Researcher: A tryptophan on a beta strand marks the site on our target, an integron gene cassette protein from Pirellulaceae. The binder is an antibody Fv.

Target: MAETTTYFAAHSAASFDDVCTALRLRYGLPEFVVDWHDSWQYGSASTDDLWLNVTRAENNSAIETWMDQCPAGVNWQIIARFETEPADLVALLAVSLGSEPQRFQTNTG

Starting design: VH: QVQLQESGPGLVKPSETLSLTCSVSGGSVSGAAWTWIRQPPGKGLEWVGYIEGDGSTNYNPSLKSRITISVAPSKNHFSLELTSMTAADTAVYYCARIANLGEISFDYWGQGTLVTVSS VL: DIVMTQSPVSLPVTPGEPASISCNSSQSLQNSLYIYNLDWYLQKPGQSPKLMIYLADIRFFGVPDRFSGSGSGTDFTLKISRVEAEDVGVYYCMQSLQDPFTFGPGTRVDIK

Predicted complex (target, then binder):
């Protein structure tokens, strides 16, 4: 049974806490463990079925500078790991961010 | 941006106590967990121990009787004391921050300080 | 103690070519169903180590996507799809499943 890891990017002024709360409530996750690394605020949370990492950069292009496949002009990265992608994940991210997330990398193992 | 800097003596006599301090800037020592790692010259890495924000410590059992790790919140430092030094303790000593990534990982490292045990 | 081993000890590479480094643990590093407590660190010449990969296959912030991690249980791999000059150094795996946390002995990657 293969697990999948998918990377999403977006440009958004949305609240970090609001995005994390929407994901937590929809998927029954525990409270996100939140921290900072340099100019990046991030949070992670998991259940048996889903692992999420949500990252927001303080500036518009910080995330794209180190990832060849990352779209230009993004300040959000969301990593999701699952066996089956939740059917509403992209829609929930779009609503929470107020912009369409771009899937830019997917790995199946 | 968090930065860490080790300080302390570069030379320690056998049987004496090593005292190292890690200065933290760009963040609060009270807001995270902190670790010491060492590397003998030309060799691999060895975890020494860590301290959590609540003062709880975990030490490498091979060194446990000789280690004390502590924090000084008023100075934004944490420190390592290692007693009864021998030549086997000669190493570059690194301080590092423990990241909250769902596991223990070390995301900020100091530049390291060489400690030589010599008579 | 969980013993970590790595192969090869030394890996000379041609720029632009792929590289692959193996790490093995003496017991499973599985913490939960899809979580393995395995990190990869790179120590460039004259520098302190830097976190590259955590949870076996997740790239740390700022790590280029030419780096990828894989593996489960006791067998883990770090791959570099196209080696660049800045990738030279010693790569260490580390387990954080149980005390004491232990590193592999390192794999030295050099440009040949």
């Amino acid at each position: 049974m293969a697990e999948t890891t998918t990377y999403f990017a977006a440009h958004s002024a949305a609240s970090f806490d609001d995005v994390c709360t929407a994901l937590r409530l929809r998927y029954g996750l525990p409270e996100f463990v939140v921290d900072w690394h340099d100019s990046w605020q991030y949070g992670s949370a998991s259940t048996d079925d889903l692992w999420l990492n949500v990252t927001r950069a303080e500036n518009n292009s910080a995330i794209e500078t180190w990832m060849d496949q990352c779209p230009a002009g993004v300040n959000w990265q969301i990593i999701a790991r699952f066996e089956t992608e939740p059917a509403d994940l992209v829609a929930l991210l779009a609503v929470s961010l107020g912009s369409e997330p771009q899937r830019f990398q997917t790995n199946t193992g | 941006q968090v930065q860490l800097q080790e300080s302390g003596p570069g030379l320690v006599k056998p049987s004496e106590t090593l005292s190292l301090t890690c200065s933290v800037s760009g963040g609060s020592v009270s807001g995270a967990a902190w670790t010491w790692i060492r590397q003998p010259p030309g060799k691999g890495l060895e975890w020494v121990g860590y301290i959590e924000g609540d003062g709880s410590t975990n030490y490498n059992p091979s060194l446990k009787s000789r280690i004390t790790i502590s924090v000084a919140p008023s100075k934004n430092h944490f420190s390592l004391e290692l007693t009864s030094m021998t030549a086997a303790d000669t190493a570059v000593y690194y301080c590092a921050r423990i990241a909250n990534l769902g596991e223990i990982s070390f995301d900020y490292w100091g530049q390291g300080t060489l400690v030589t045990v010599s008579s | 103690d969980i013993v970590m081993t790595q192969s090869p000890v030394s890996l000379p590479v041609t720029p632009g070519e792929p590289a692959s480094i193996s790490c093995n643990s003496s017991q499973s590093l599985q913490n939960s169903l899809y979580i393995y407590n395995l990190d990869w660190y790179l120590q460039k010449p004259g520098q302190s180590p830097k976190l590259m990969i955590y949870l076996a296959d997740i790239r740390f912030f700022g790590v280029p996507d030419r780096f990828s991690g894989s593996g489960s249980g006791t067998d883990f791999t770090l791959k570099i799809s196209r080696v660049e000059a800045e990738d030279v150094g010693v790569y260490y795996c580390m387990q954080s499943l149980q005390d004491p946390f232990t590193f592999g002995p390192g794999t030295r990657v050099d440009i040949k």

How do they meet?

Modeller: All structures and binding effects here are computed predictions, not measurements. Numbering is sequential along each chain rather than by an antibody scheme. HC and LC mark the binder's heavy and light chains, and unmarked residues are the target's.

That tryptophan, Trp51, lies against LC Tyr54, LC Leu55 and LC Ile58. Both chains gather around His37, while salt bridges join HC Arg97 to Asp35 and LC Asp57 to Arg81.

Researcher: Is predicted binding lower or higher after LC Ile35→Leu?

Modeller: Higher. In CDR-L1, the isoleucine has no lasting contact, whereas leucine rests against Trp51 and Arg81. Moving the branch farther from the backbone probably helps it reach them. Neighbouring LC Tyr34 loses its packing with Glu3 and its hydrogen bonds to Arg81 and Glu83, yet this becomes the best design so far.

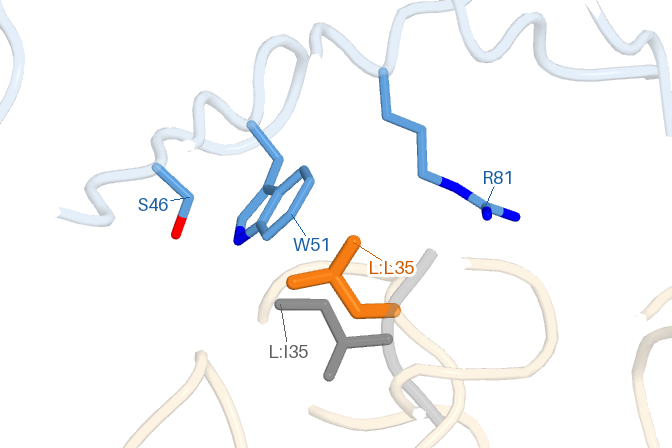
LC Ile35→Leu beside Ser46, Trp51 and Arg81, with the old side chain gray, the new one orange and target residues blue. The close-ups each come from a single predicted structure, whose polar contacts are dashed; a bond that most other predictions lack is treated as absent in the text.

Researcher: Building on that, is LC Asp57→Gly with LC Phe61→Ile worth pursuing?

Modeller: No, it is predicted to bind far worse. In CDR-L2, the aspartate pairs with Arg81 and hydrogen-bonds to Thr5, while the phenylalanine nestles among His37, Trp40, Tyr42 and Thr55. The variant cannot be placed reliably. Losing the charge, the ring or both could be responsible.

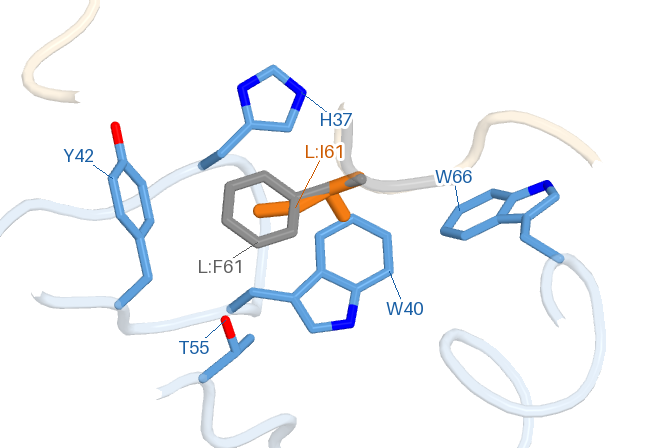
LC Phe61→Ile among His37, Trp40, Tyr42, Thr55 and Trp66.

Researcher: Is binding preserved, improved or reduced following HC Leu101→Trp and HC Asp107→Ala?

Modeller: Greatly reduced, in the prediction. Within CDR-H3, the leucine lies against Tyr42 and the aspartate only grazes His37. No dependable complex emerges afterwards. Tryptophan may be too bulky, or the aspartate may support the loop's shape.

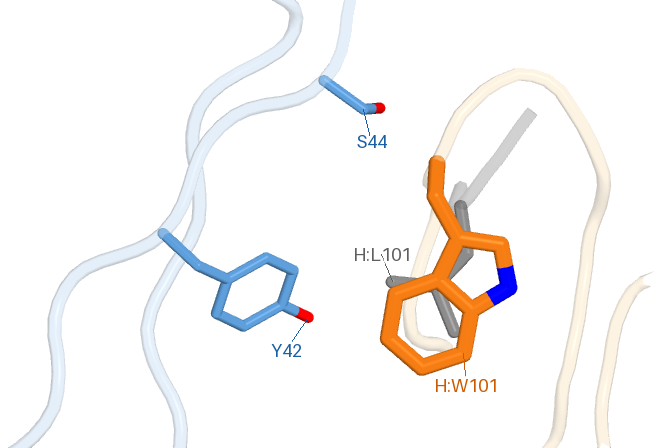
HC Leu101→Trp near Tyr42 and Ser44.

Researcher: Is the HC Gly55→Leu variant a weaker or stronger partner?

Modeller: Apparently neither, as modelled. This CDR-H2 position makes no persistent target contact with either residue. A backbone hydrogen bond appears from HC Asn100 to Tyr42, but the substitution is not kept.

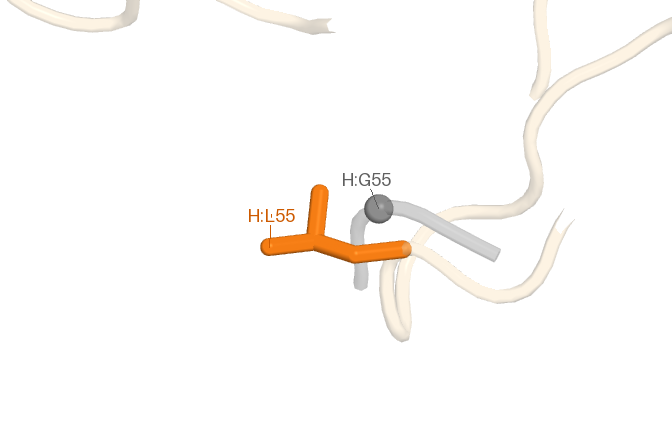
HC Gly55→Leu, with no target residue close enough to draw.

Researcher: Is binding lower or higher after HC Tyr108→Arg with LC Phe60→Met?

Modeller: Much lower, by prediction. Both original rings lean on His37, and the CDR-H3 tyrosine also hydrogen-bonds to His37 and Asp38. The new design has no trustworthy placement. Flexible side chains may be poor replacements for flat rings around the histidine.

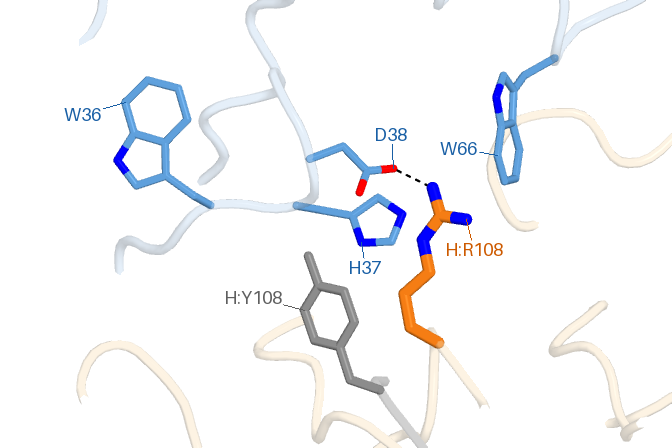
HC Tyr108→Arg with Trp36, His37, Asp38 and Trp66.

Researcher: Is HC Tyr108→Arg worth pursuing alongside LC Asp57→Tyr?

Modeller: No, expected binding is far worse. The hydrogen-bonding tyrosine beside His37 and the acid facing Arg81 are removed together, and the new contacts are uncertain. Arginine features in both of these designs, but never alone, so its share of the loss is unknown.

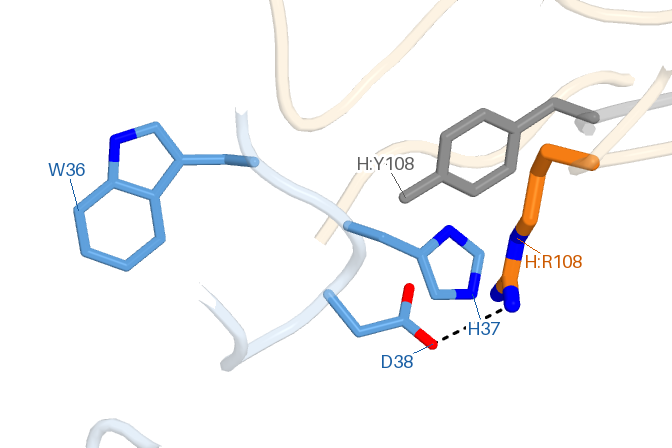
HC Tyr108→Arg beside Trp36, His37 and Asp38.

Researcher: Does LC Tyr34→Leu preserve, improve or reduce binding?

Modeller: Predicted binding is preserved. The CDR-L1 tyrosine rests on Asp48, while leucine just brushes Glu3, Asp48 and Glu83. Elsewhere, HC Asp107 gains packing and a hydrogen bond with His37. The ring seems dispensable in this setting, and the best design so far stays unchanged.

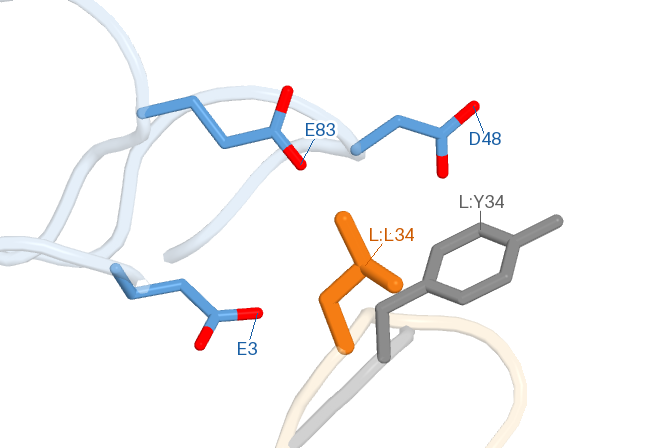
LC Tyr34→Leu near Glu3, Asp48 and Glu83.

Researcher: Does HC Glu103→Gly make a weaker or stronger partner?

Modeller: Weaker, it appears from the prediction. Neither residue holds a steady contact with the target, so contacts do not explain it. Glycine might make CDR-H3 too flexible.

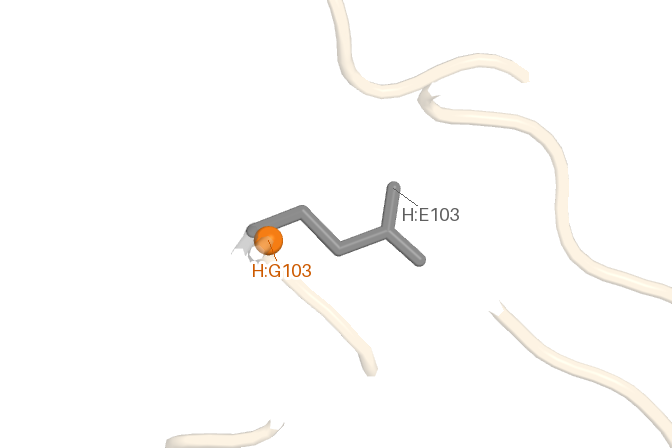
HC Glu103→Gly, with no target residue near enough to show.

Researcher: Is binding lower or higher with LC Asp57→Thr and LC Phe60→Ser?

Modeller: Computed binding is far lower, with no convincing bound arrangement. Threonine cannot replace the aspartate's charge opposite Arg81, and serine offers little of the surface that phenylalanine lays against His37. Either loss could matter.

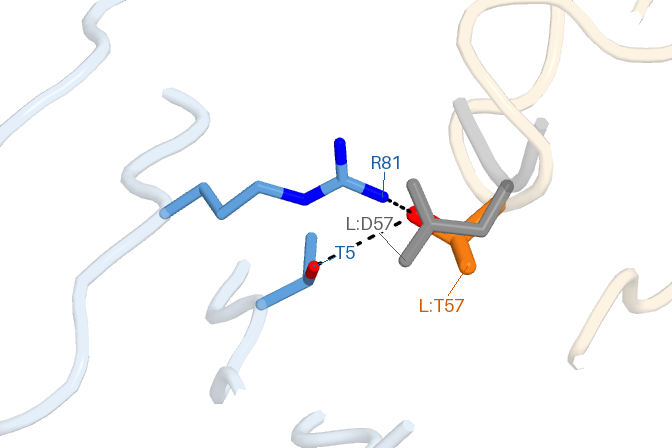
LC Asp57→Thr beside Thr5 and Arg81.

Researcher: Is LC Ile58→Tyr worth pursuing on its own?

Modeller: No, it is predicted to bind far worse. This CDR-L2 isoleucine fits against Trp51 and Ile79, and with tyrosine the complex is no longer well defined. I infer that this hydrophobic patch cannot accommodate a long, rigid ring.

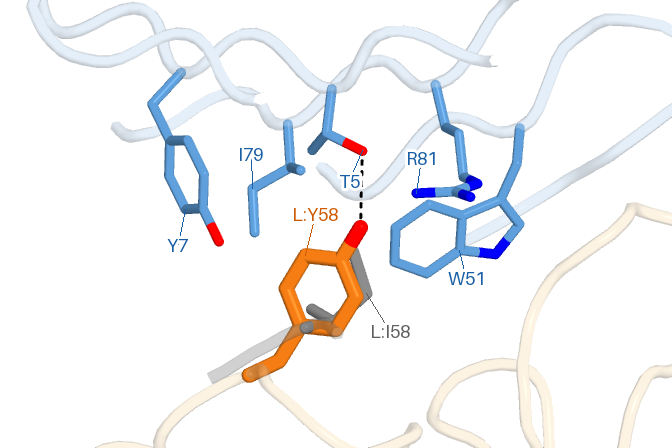
LC Ile58→Tyr among Thr5, Tyr7, Trp51, Ile79 and Arg81.

Researcher: Is binding preserved, improved or reduced following HC Tyr108→Gln and LC Tyr34→His?

Modeller: Sharply reduced, as computed. The HC tyrosine engages His37 and Asp38, and the LC tyrosine touches Asp48, but their replacements cannot be located with confidence. Glutamine can hydrogen-bond yet lacks a ring, which fits a need for aromatic packing at His37 without proving it.

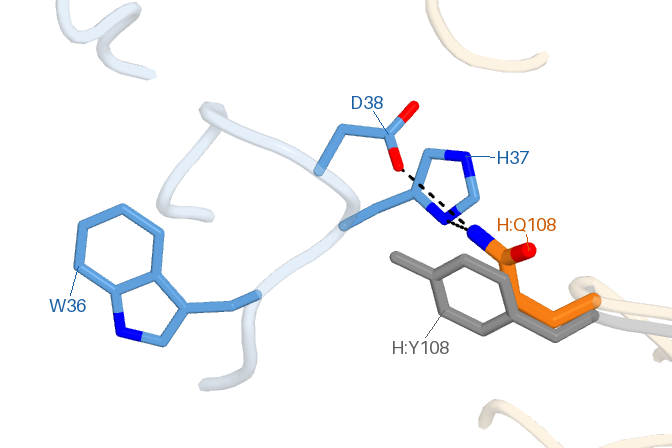
HC Tyr108→Gln near Trp36, His37 and Asp38.

Researcher: Is the LC Arg59→Ile variant a weaker or stronger partner?

Modeller: Neither, the prediction suggests. This CDR-L2 position loses its hydrogen bond to Gln105 but retains the one from its backbone to Tyr7. The arginine side chain therefore seems to add little. The substitution is not carried forward.

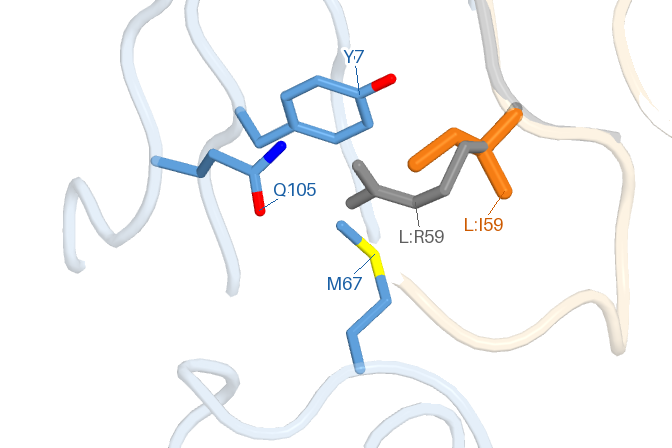
LC Arg59→Ile with Tyr7, Met67 and Gln105.

Researcher: Is binding lower or higher after HC Gly102→Asp and LC Leu33→Lys?

Modeller: Higher, as predicted. In CDR-H3, aspartate hydrogen-bonds to Ser44, where glycine has no stable contact. In CDR-L1, leucine only skims Ser46, Thr47 and Asp48, whereas lysine lies against Glu83 and forms a salt bridge with it. A positive charge plausibly suits these acidic loops, though neither substitution can take sole credit.

Elsewhere, HC Asn100 gains contact with Asp35 and HC Asp107 with His37. LC Tyr34 leaves Asp48, LC Tyr54 leaves Trp51, and LC Asp57 loses its bond to Thr5. Both substitutions join LC Leu35 in the best design so far.

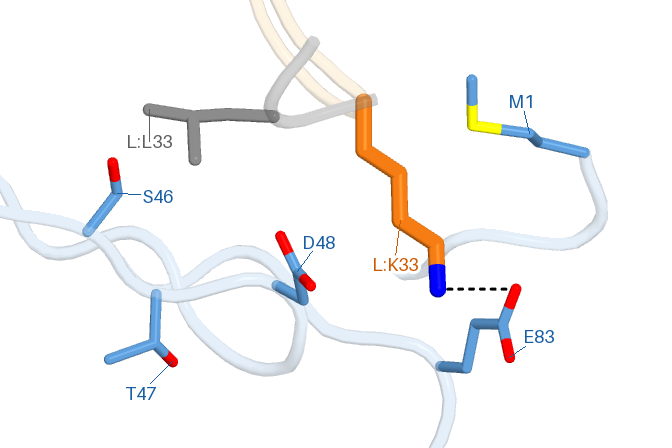
LC Leu33→Lys near Ser46, Thr47, Asp48 and Glu83.

Researcher: Is a design adding HC Arg97→Tyr and HC Tyr108→Met worth pursuing?

Modeller: No, its modelled binding is far worse, and its placement is unreliable. The CDR-H3 arginine pairs with Asp35 and hydrogen-bonds to the Trp36 backbone. Tyrosine lacks that charge, and methionine is unlikely to reproduce HC Tyr108's bonds to His37 and Asp38. Together they probably loosen the hold on this whole stretch.

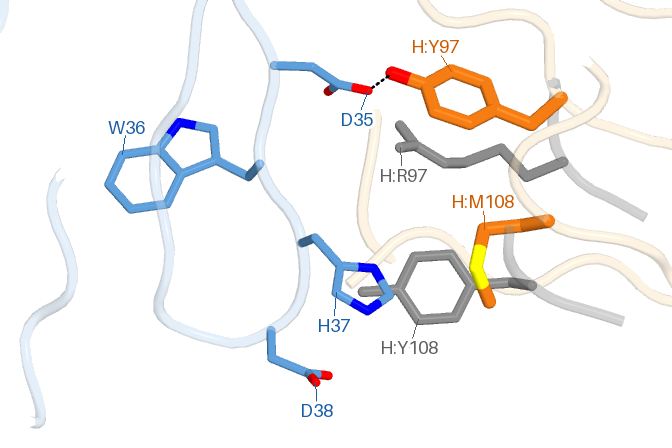
HC Arg97→Tyr and HC Tyr108→Met beside Asp35, Trp36, His37 and Asp38.

Researcher: In the current background, is binding preserved, improved or reduced by LC Tyr34→Leu?

Modeller: Improved, in the prediction. Here the tyrosine contacts Glu3, Asp49, Arg81 and Phe82 and hydrogen-bonds to the Glu83 backbone. Leucine trades Glu3 and Glu83 for hydrophobic Leu50 and Trp51, keeping the rest, including a hydrogen bond from its own backbone to Arg81. LC Lys33 shifts its packing from Glu83 to Asp48, LC Asp65 loses a backbone bond with Trp66, and HC Asp107 comes near the like-charged Asp35.

The same substitution is neutral in the earlier background, so the two intervening changes may position the loop where leucine fits better. This becomes the best design so far.

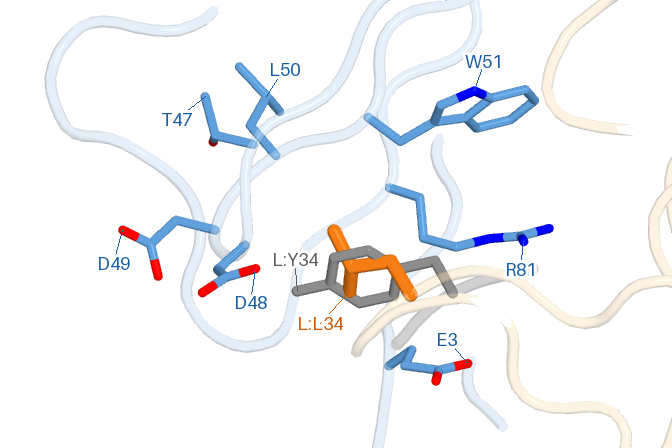
LC Tyr34→Leu among Glu3, Asp49, Leu50, Trp51 and Arg81.

Researcher: Does LC Ile58→Trp give a weaker or stronger partner?

Modeller: Much weaker, it appears computationally. Isoleucine still sits against Trp51 and Ile79, while the tryptophan design finds no credible fit. As with tyrosine, a large aromatic side chain probably overfills the space.

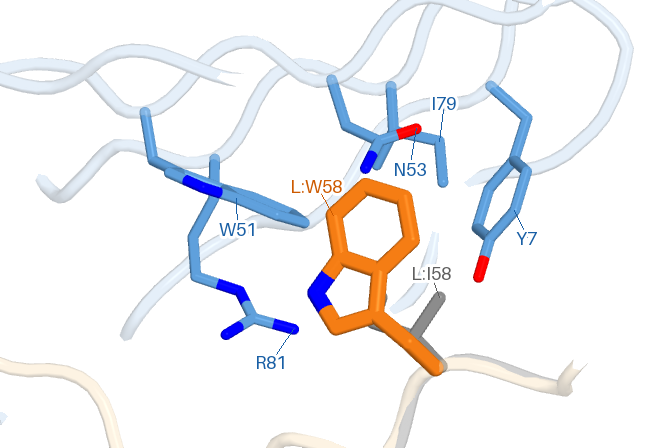
LC Ile58→Trp laid onto the earlier design's pose, with Tyr7, Trp51, Asn53, Ile79 and Arg81.

Researcher: Is binding lower or higher after HC Asp102→Tyr with LC Ile58→Leu?

Modeller: Lower, as modelled. Tyrosine exchanges the aspartate's hydrogen bonds to Ser44 and Trp51 for packing along Val33, Ser44, Ala45 and Ser46. Leucine keeps the isoleucine's contact with Trp51 but misses Ile79. LC Leu34 also loses Phe82 and LC Tyr54 its bond to Asn53, although HC Arg97 regains its bond to Trp36. The gains apparently fail to cover the losses, but the two substitutions' effects cannot be separated.

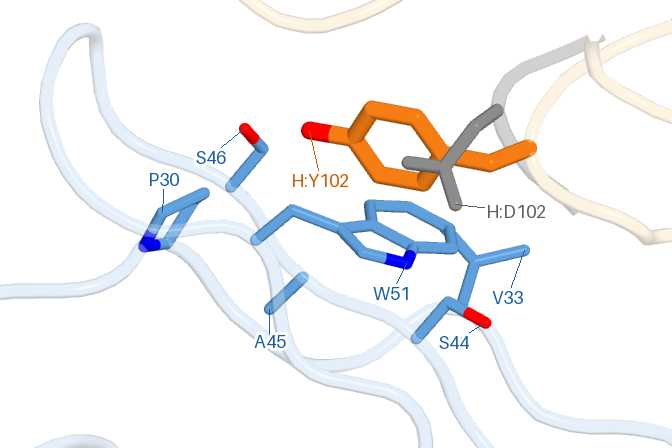
HC Asp102→Tyr beside Val33, Ser44, Ala45, Ser46 and Trp51.

Researcher: Is LC Leu34→Arg with LC Asp57→Phe worth pursuing?

Modeller: No, it is expected to bind worse. Arginine touches only Asp48, giving up the leucine's seat among Asp49, Leu50, Trp51, Arg81 and Phe82. Phenylalanine lies against Arg81 but cannot form the aspartate's salt bridge. HC Asp102 loses its hydrogen bonds and HC Asp107 its packing with His37, while LC Arg59 gains a backbone bond to Tyr7, suggesting a wider shift of the interface.

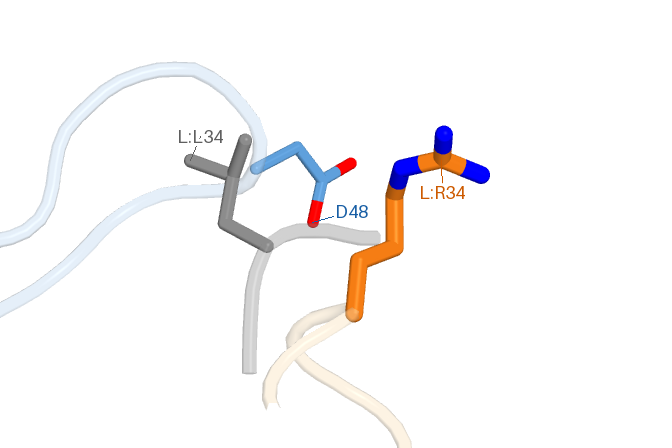
LC Leu34→Arg near Asp48, with the old binder laid onto the new pose.

Researcher: Which design is best overall?

Modeller: The one combining HC Gly102→Asp, LC Leu33→Lys, LC Tyr34→Leu and LC Ile35→Leu. It is predicted to bind far better than the starting design, and its interface is modelled with confidence.

Final design: VH: QVQLQESGPGLVKPSETLSLTCSVSGGSVSGAAWTWIRQPPGKGLEWVGYIEGDGSTNYNPSLKSRITISVAPSKNHFSLELTSMTAADTAVYYCARIANLDEISFDYWGQGTLVTVSS VL: DIVMTQSPVSLPVTPGEPASISCNSSQSLQNSKLLYNLDWYLQKPGQSPKLMIYLADIRFFGVPDRFSGSGSGTDFTLKISRVEAEDVGVYYCMQSLQDPFTFGPGTRVDIK

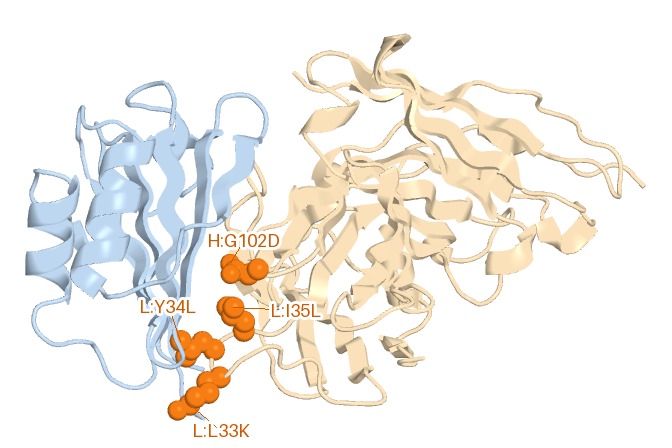
The whole final complex, with the target pale blue, the binder pale orange and side chains that differ from the start as orange spheres.

Researcher: What does this target want from a binder?

Modeller: Around Trp51, the predictions favor medium-sized aliphatic side chains: LC Leu35, LC Ile58 and, once HC Asp102 and LC Lys33 are present, LC Leu34. That charged pair is favored jointly, offering a hydrogen-bond acceptor to Ser44 and Trp51 and a positive charge to the acidic loops.

Around His37, they favor keeping the rings of HC Tyr108, LC Phe60 and LC Phe61. They also favor opposite charges, with HC Arg97 facing Asp35 and LC Asp57 facing Arg81. The evidence for these rings and salt bridges comes from paired substitutions, so their individual weights are uncertain.

They disfavor large aromatics in place of LC Ile58, glycine in place of HC Glu103, and designs that strip away those rings or salt bridges.